Designing a nanobody against the UPF0102 protein HY092_04210

A glutamate projects from a helix of HY092_04210, a UPF0102 protein from the Parcubacteria group, beside a loop and a strand that complete the binding site. Every structure and change in binding described here comes from computation, and none of these nanobodies has been made or assayed.

The target sequence is MPSPRQQFGAWAEDAASQFLRQKGYEVLDRHVTSRHGEIDLVAKDHDTIVFVEVKARRNQSFGQAAESVTKTKLKRLRLAIEDYLSKMQWQDREVRIDLVTVEQKKDGAHKVSHLQGISL

The starting nanobody is QVQLVESGGGLVQPGGSLRLSCVASGFTFIYAKSNWFRQAPGKEREFVAGVYWASGRTYYADSVKGRFTVSRDDAKNTVYLQMNSLKPEDTGVYYCKRSYIFNGDSLWGQGTQVTVSS

In silico complex, binder last:
């Protein structure tokens, strides 16, 4: 059985995927692993390949879900994305990294926030 | 202000060599993927070769693999395309493109003409 933390993370990725599809994105891949790191979601926004970091939170912890991704996480993510682009032969494609935050509310509903293009 | 400037194009005979340069101002390489494209008269712009932003790994279109080499000099903020064993079908305007992966911004250079003819 996956842990409660793993179940919550999987639920958040499902919610993020549904949100992105409703926005018109095509979800291409999920939970992509490499020796360098993990990519939570891979999507397509028109001709742009979008790599999505998903953050999950319970309750109304505003601000904490909007925390920037650390420089170390971004370095590992960049290397994982390079591996993915090489595998798919998409080195000539436009790419972007997005952040999706999923907050679970007490009543079972959820709120999704989407930041297009992580600024460094 | 950010800009890319290509140089090094010219006229060469088949079998000859050229080295193209793409110099950037206002950018750091660490966050930019660098690609070379080319466009022959009457044809669509096509991918040639490139180098990743983090690892420095290079990649090539099948048509140039083994003949062209990409390199970069981070201190000079410059990407090079060494073109060997040139063929008439390599003729075209060569463009460099740099893309920031994180926000999707990209920038094109003005192009430099390469002509391979006897």
């Amino acid at each position: 059985m996956p842990s409660p933390r793993q179940q919550f993370g999987a639920w958040a990725e499902d919610a993020a995927s549904q949100f992105l599809r409703q926005k018109g994105y095509e979800v291409l891949d999920r939970h992509v692993t490499s020796r360098h790191g993990e990519i939570d979601l891979v999507a397509k926004d028109h001709d742009t390949i979008v790599f999505v970091e998903v953050k999950a939170r319970r309750n109304q912890s505003f601000g904490q879900a909007a925390e920037s991704v650390t420089k170390t996480k971004l370095k590992r993510l960049r290397l994982a994305i390079e591996d993915y682009l090489s595998k798919m032969q998409w080195q000539d494609r436009e790419v972007r990294i997005d952040l999706v935050t999923v907050e679970q509310k007490k009543d079972g509903a959820h709120k999704v926030s989407h930041l297009q293009g992580i600024s460094l | 202000q950010v800009q890319l400037v290509e140089s090094g194009g010219g006229l060469v005979q088949p079998g000859g060599s050229l080295r193209l340069s793409c110099v950037a101002s206002g950018f750091t390489f660490i966050y930019a993927k660098s690609n070379w494209f080319r466009q022959a008269p009457g044809k669509e712009r096509e991918f040639v070769a490139g180098v990743y932003w983090a690892s420095g790994r290079t990649y090539y279109a099948d048509s140039v693999k083994g003949r062209f080499t990409v390199s970069r000099d981070d201190a000079k903020n410059t990407v090079y395309l060494q073109m060997n064993s040139l063929k008439p079908e390599d003729t075209g305007v060569y463009y460099c493109k740099r893309s920031y992966i994180f926000n999707g911004d990209s920038l094109w250079g003005q192009g430099t003409q390469v002509t391979v003819s006897s």

Residues are numbered sequentially along each chain, without an antibody numbering scheme. The glutamate is target E82, which faces the binder's CDR2, while CDR1 meets the target loop from Q91 to E94 and CDR3 reaches the strand from V95 to I97. Each variant is built on and compared with the baseline, the best design up to that point.

What does K97F+S99T+I101T do to CDR3? Binder K97 forms a salt bridge with target E94, S99 grazes that glutamate, and I101 lies against target I97, with a hydrogen bond between their backbones. Computed binding goes down sharply. The variant cannot be placed reliably, and the lost charge pair is only one possible cause.

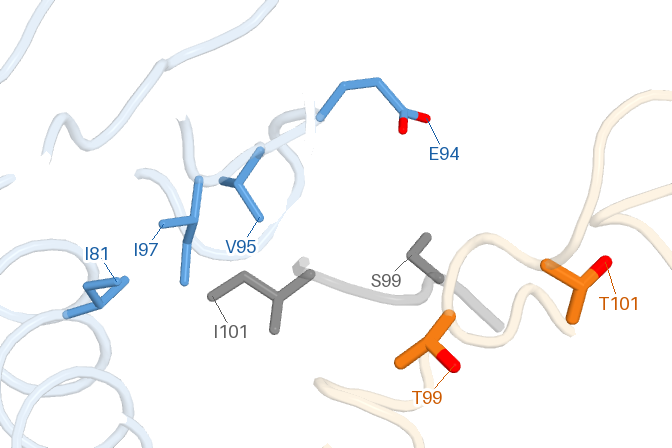
I101T+S99T is laid onto the earlier pose near target I81, E94, V95 and I97, with old side chains gray, new ones orange and target residues blue. Here and below, any dashes link polar atoms that lie close in one sampled model; the text goes by what most predictions agree on, which may be fewer bonds.

How does I101W fare, replacing the isoleucine that rests on target I97? Computed binding goes up, and this variant becomes the baseline. The tryptophan touches target R78, I81, V95, R96 and I97, though the backbone hydrogen bond is gone. Its broad ring probably covers more of the greasy surface between helix and strand.

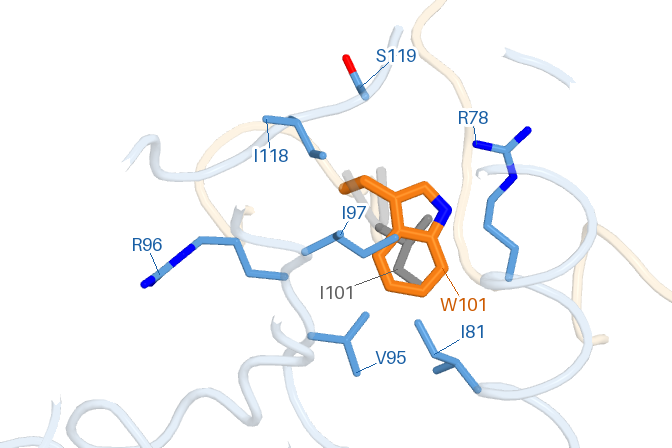
I101W is shown among target R78, I81, V95, R96 and I97.

What about Y59R, at the CDR2 tyrosine that leans on target Q91? Computed binding goes down steeply, and no dependable pose emerges. A flexible, charged arginine may be a poor substitute for a flat ring against the glutamine.

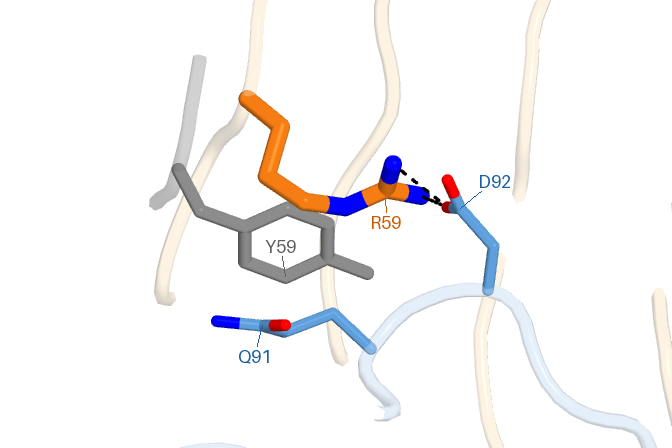
Y59R appears beside target Q91 and D92.

What follows from K33N in CDR1? The lysine touches target Q91 and V95 and hydrogen bonds to the backbone of R93. Computed binding goes down a long way. The model finds no convincing placement, so the contacts cannot say why asparagine fares poorly in this background.

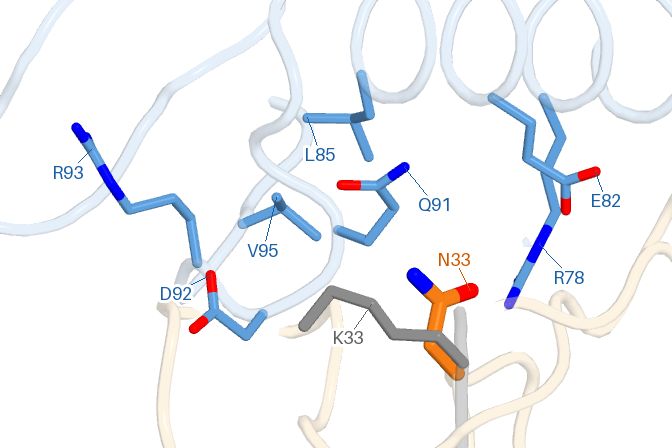
K33N is shown with target Q91, D92, R93 and V95.

How does CDR2 respond to Y52H+W53D+Y59H? Binder Y52 sits against target E82 and L85, W53 brushes E82, and Y59 rests on Q91. There is a large drop in computed binding, and the pose is uncertain. Shrinking three aromatic side chains may remove too much surface, but their shares cannot be separated.

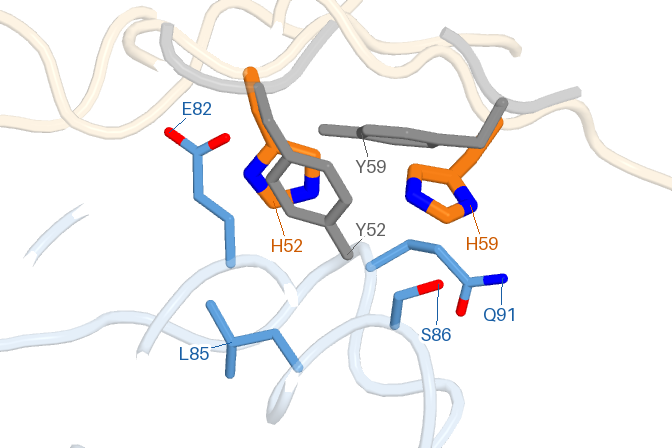
Y52H+Y59H is drawn near target E82, L85, S86 and Q91.

What happens with A32P+Y52F+W101G? Binder A32 skims target E82 and V95, Y52 touches E82 and L85, and W101 lies between helix and strand. Computed binding goes down heavily. P32 meets V95 and F52 keeps the tyrosine's partners, but G101 gives up the ring's contacts and only grazes target G117. That vacancy is the likeliest cause, though it is not isolated.

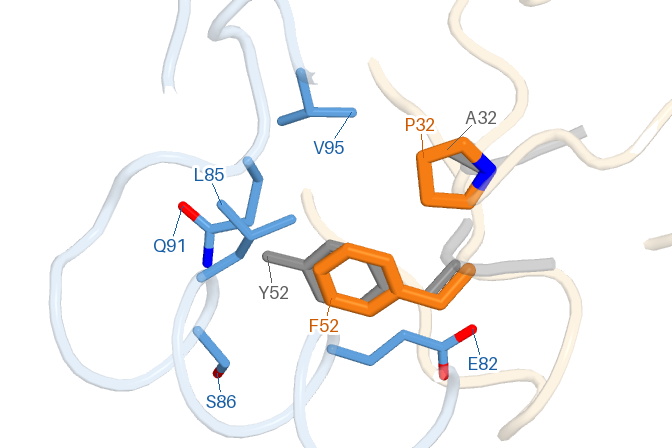
Y52F+A32P is shown with target E82, L85, Q91 and V95.

Where does I30D+Y52L+D105K lead? Binder I30 touches target R78 and L120, Y52 lies on E82 and L85, and D105 is at the fringe of E94. Computed binding goes up, and all three substitutions enter the baseline. D30 forms a salt bridge with R78, L52 fits against E82 and Q91, and K105 has no lasting partner. Binder K33 and Y59 also gain hydrogen bonds to the Q91 backbone. The new charge pair plausibly helps, but the credit belongs to the set.

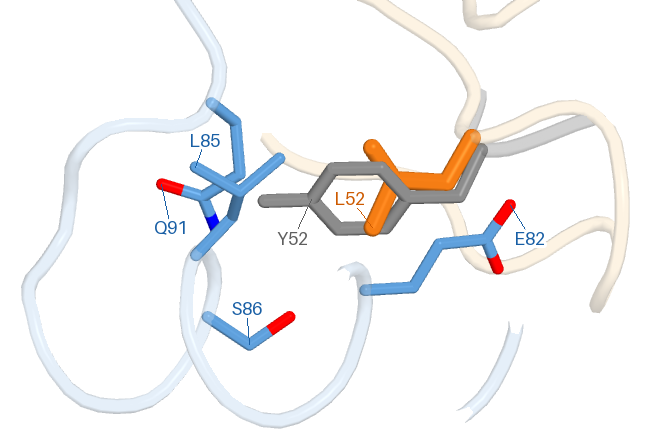
Y52L is seen beside target E82, L85, S86 and Q91.

And F29G+K33N+W53E? Binder F29 makes no consistent contact, K33 touches target Q91 and V95 and bonds to the Q91 and R93 backbones, and W53 bonds through its own backbone to E82. Computed binding goes up, giving a new baseline. N33 keeps both hydrogen bonds and touches D92, E53 keeps the backbone bond, and G29 stays out of contact. Binder G104 gains a bond to target T48, while the salt bridge from binder K97 to E94 disappears. Since K33N alone lost ground earlier, its effect seems to depend on the surrounding substitutions.

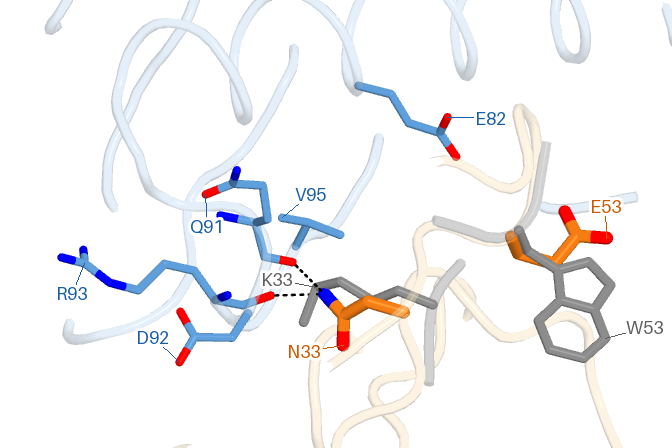
K33N+W53E is shown with target E82, Q91, D92 and R93.

What does N35S do, where the binder's asparagine lies against target D92? Computed binding stays about level, and the baseline is kept. The serine hydrogen bonds to D92, while binder N33 loses touch with that aspartate. Either small polar side chain appears to serve.

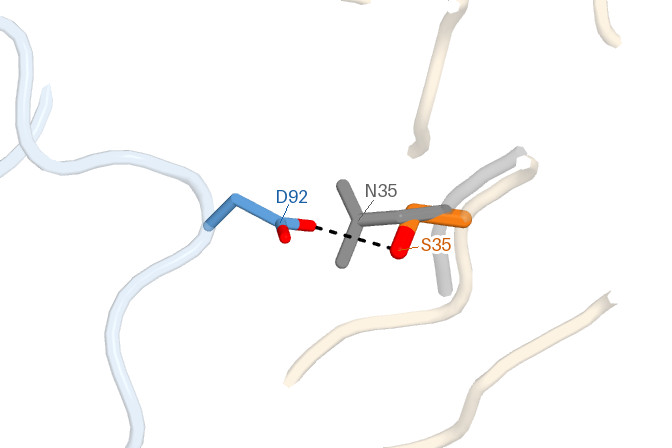
N35S is drawn next to target D92.

How does L52Y+S55G+S99H compare? Binder L52 touches target E82 and Q91, S55 bonds to E82 through both hydroxyl and backbone, and S99 rests on E94. Computed binding goes down markedly. Y52 adds bonds to target S86, and H99 to E94 and the V95 backbone, but G55 retains only its backbone bond and binder N33 lets go of R93. Those losses may outweigh the additions.

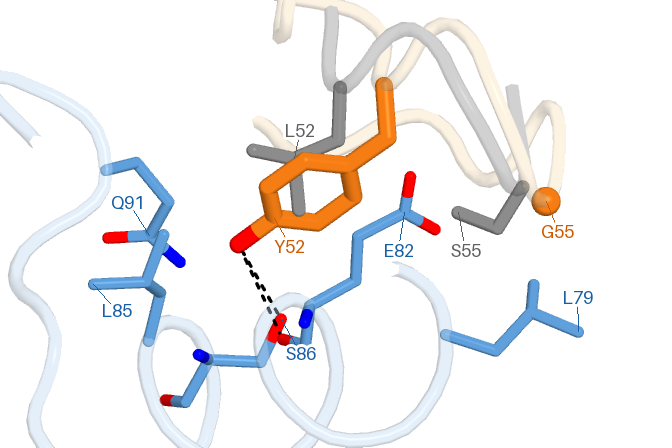
L52Y+S55G appears with target E82, L85, S86 and Q91.

What comes of S55Y+F102V+S106R? Binder S55 has its two bonds to target E82, F102 skims G117 and S119, and S106 bonds to E94 through side chain and backbone. Computed binding goes down by a wide margin. Y55 reaches target H36 and L79, V102 remains peripheral, and R106 forms a salt bridge with E94. The serines' hydroxyl bonds are gone, however, and their close fit may matter more than longer reach.

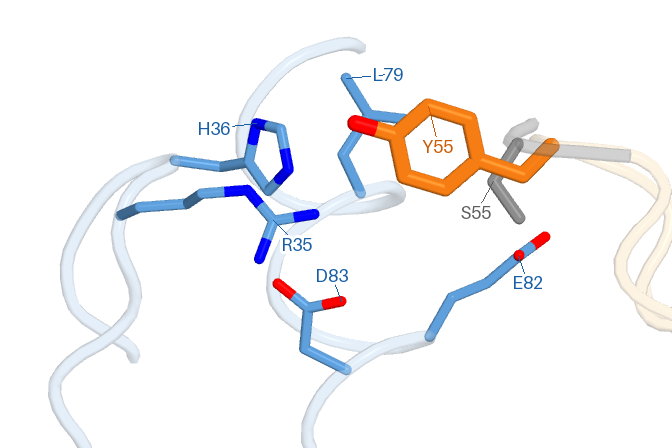
S55Y is shown near target H36, L79 and E82.

What is the effect of A54H+Y100W+G104N? Binder A54 touches target L79 and bonds through its backbone to E82, Y100 grazes V95, and the G104 backbone bonds to T48. A large fall in computed binding follows. H54 extends to target K75 and R78, N104 bonds to T48 by its side chain, and W100 stays marginal. Backbone bonds from binder E53 to E82 and S106 to E94 vanish, suggesting that the added bulk displaces the loops.

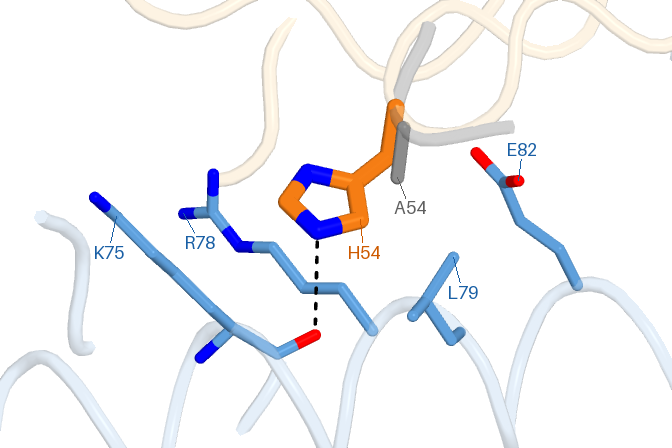
A54H is drawn with target K75, R78, L79 and E82.

What about N33Y, where the asparagine bonds to the backbones of target Q91 and R93 and touches D92? Computed binding goes down. The tyrosine bonds to D92 and the R93 backbone but not to Q91, and binder L52 also loses Q91. The ring may fit this loop less neatly than the amide does.

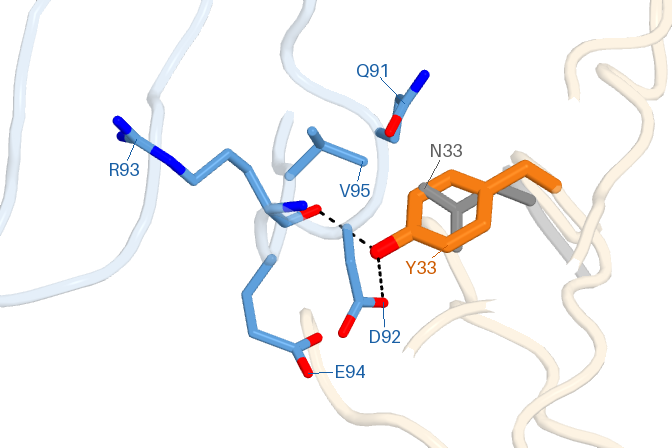
N33Y is seen against target Q91, D92 and R93.

How does R57Q+Y59L+G104Y turn out? Binder R57 bonds to target S86, Y59 touches Q91 and bonds to its backbone, and G104 bonds to T48. Computed binding goes down substantially. The nanobody shifts, leaving Q57 without a regular partner, L59 hardly in contact and Y104 on target V95. Binder N33 loses its hold on the loop, so the replaced residues probably help set the orientation together.

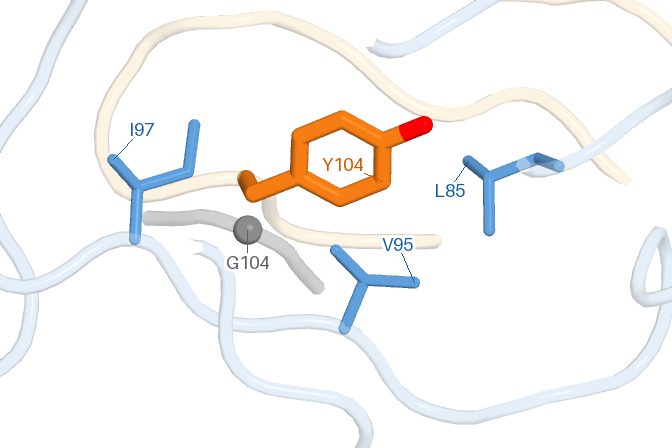
G104Y is shown near target L85, V95 and I97, with the old binder laid onto the new pose.

What does S34M+L52G+W101L change? Binder S34 has no persistent contact, L52 touches target E82 and Q91, and W101 spans helix and strand. Computed binding goes down greatly, and the pose moves. L101 touches R78 and V95 and pairs backbones with target I97, G52 scarcely reaches E82, and M34 gains no partner. Binder D30 loses its salt bridge. Trimming two hydrophobic contacts likely loosens the fit.

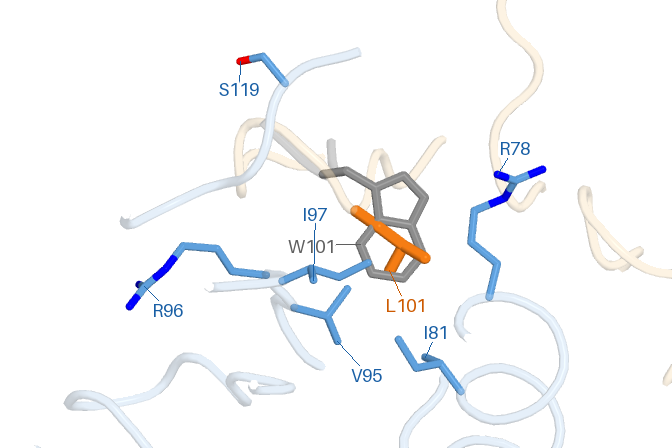
W101L is drawn among target R78, I81, V95 and I97.

And L52G+A54V+W101L, which alters those same two contacts along with the alanine on target L79? Computed binding goes down sharply, with no trustworthy pose. The shared L52G+W101L pair is the natural suspect, although valine may contribute.

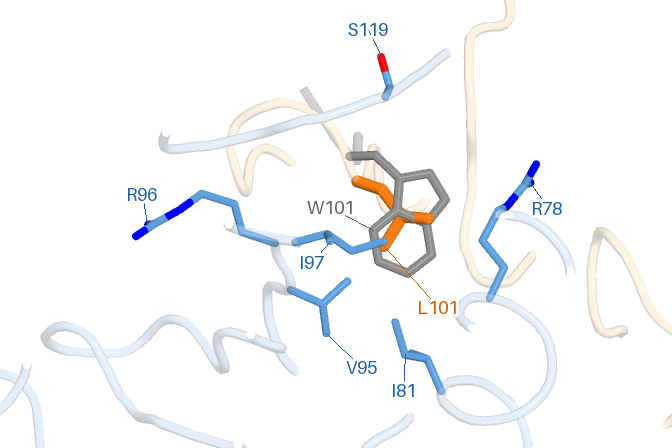
W101L appears with target R78, I81, V95, R96 and I97.

What happens with S99E, at the serine resting on target E94? Computed binding goes down steeply. The new glutamate sits close to E94, and the backbone bonds from binder G104 to T48 and S106 to E94 are lost. Repulsion between like charges probably unsettles CDR3.

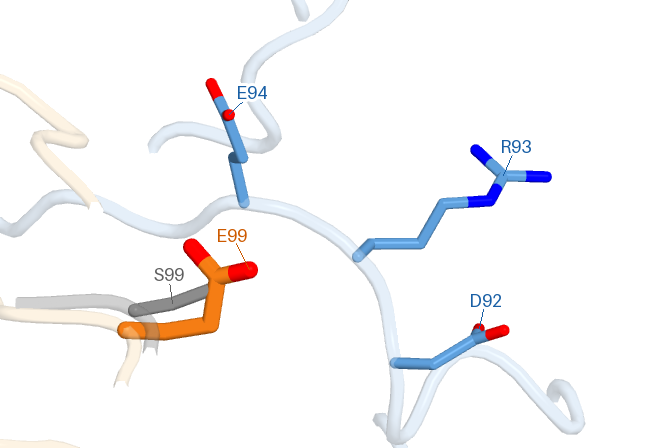
S99E is shown near target D92, R93 and E94.

How does E53N fare, where the binder's backbone bonds to target E82? Computed binding is essentially unchanged, and the baseline keeps E53. Asparagine makes the same bond, which suggests that the main chain does the work here.

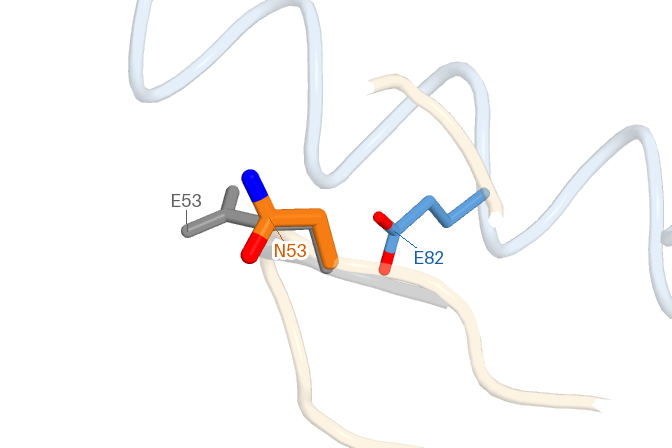
E53N is drawn beside target E82.

What results from L52K+S99R+N103L? Binder L52 lies against target E82 and Q91, S99 touches E94, and N103 brushes R96. Computed binding goes down a great deal, and no reliable placement is found. Positive charges near the glutamates look complementary, but these long side chains may not fit, and none is tested alone.

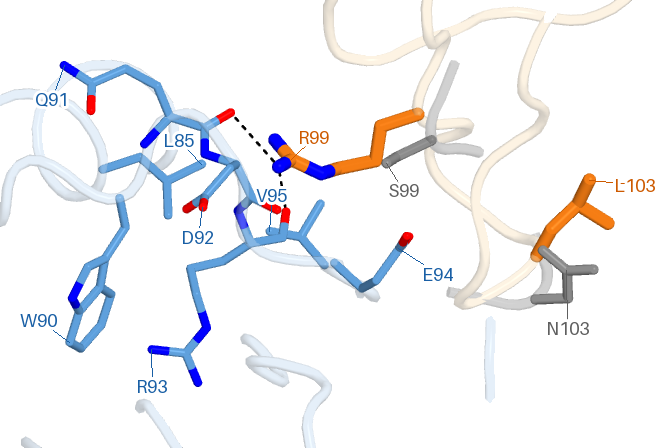
S99R+N103L is shown with target Q91, D92, R93 and E94.

The best design overall carries F29G+I30D+K33N+Y52L+W53E+I101W+D105K. Its predicted binding is far better than that of the start, and its interface is modelled with confidence.

The final sequence is QVQLVESGGGLVQPGGSLRLSCVASGFTGDYANSNWFRQAPGKEREFVAGVLEASGRTYYADSVKGRFTVSRDDAKNTVYLQMNSLKPEDTGVYYCKRSYWFNGKSLWGQGTQVTVSS

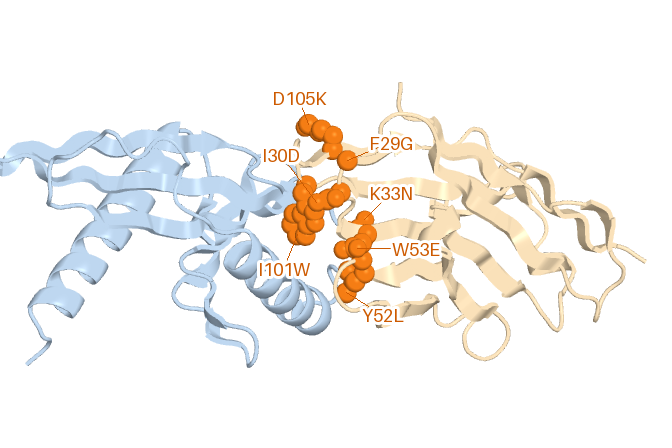
The final complex shows the target in pale blue, the binder in pale orange and the side chains changed from the start as orange spheres.

So what does this target want from a binder? The predictions favor a large aromatic side chain at binder position 101, covering target R78, I81 and V95 to I97. Tryptophan there is the only gain traced to a single substitution. Around target E82, they favor leucine at 52, backbone hydrogen bonds from 53 to 55, a small residue at 54 and a serine hydroxyl at 55. An aspartate at 30 complements target R78, though its benefit is seen only in combination.

Along the target loop from Q91 to E94, the models favor tyrosine at binder position 59, small polar residues at 35, 99 and 106, and asparagine at 33 when its accompanying substitutions are present. Binder R57 and G104 supply bonds to target S86 and T48. The predictions argue against a negative charge at 99, arginine at 59 and tyrosine at 33, and, less directly, against shrinking 101 or enlarging 54, 55 and 104. New contacts often come with lower computed binding when existing ones are lost.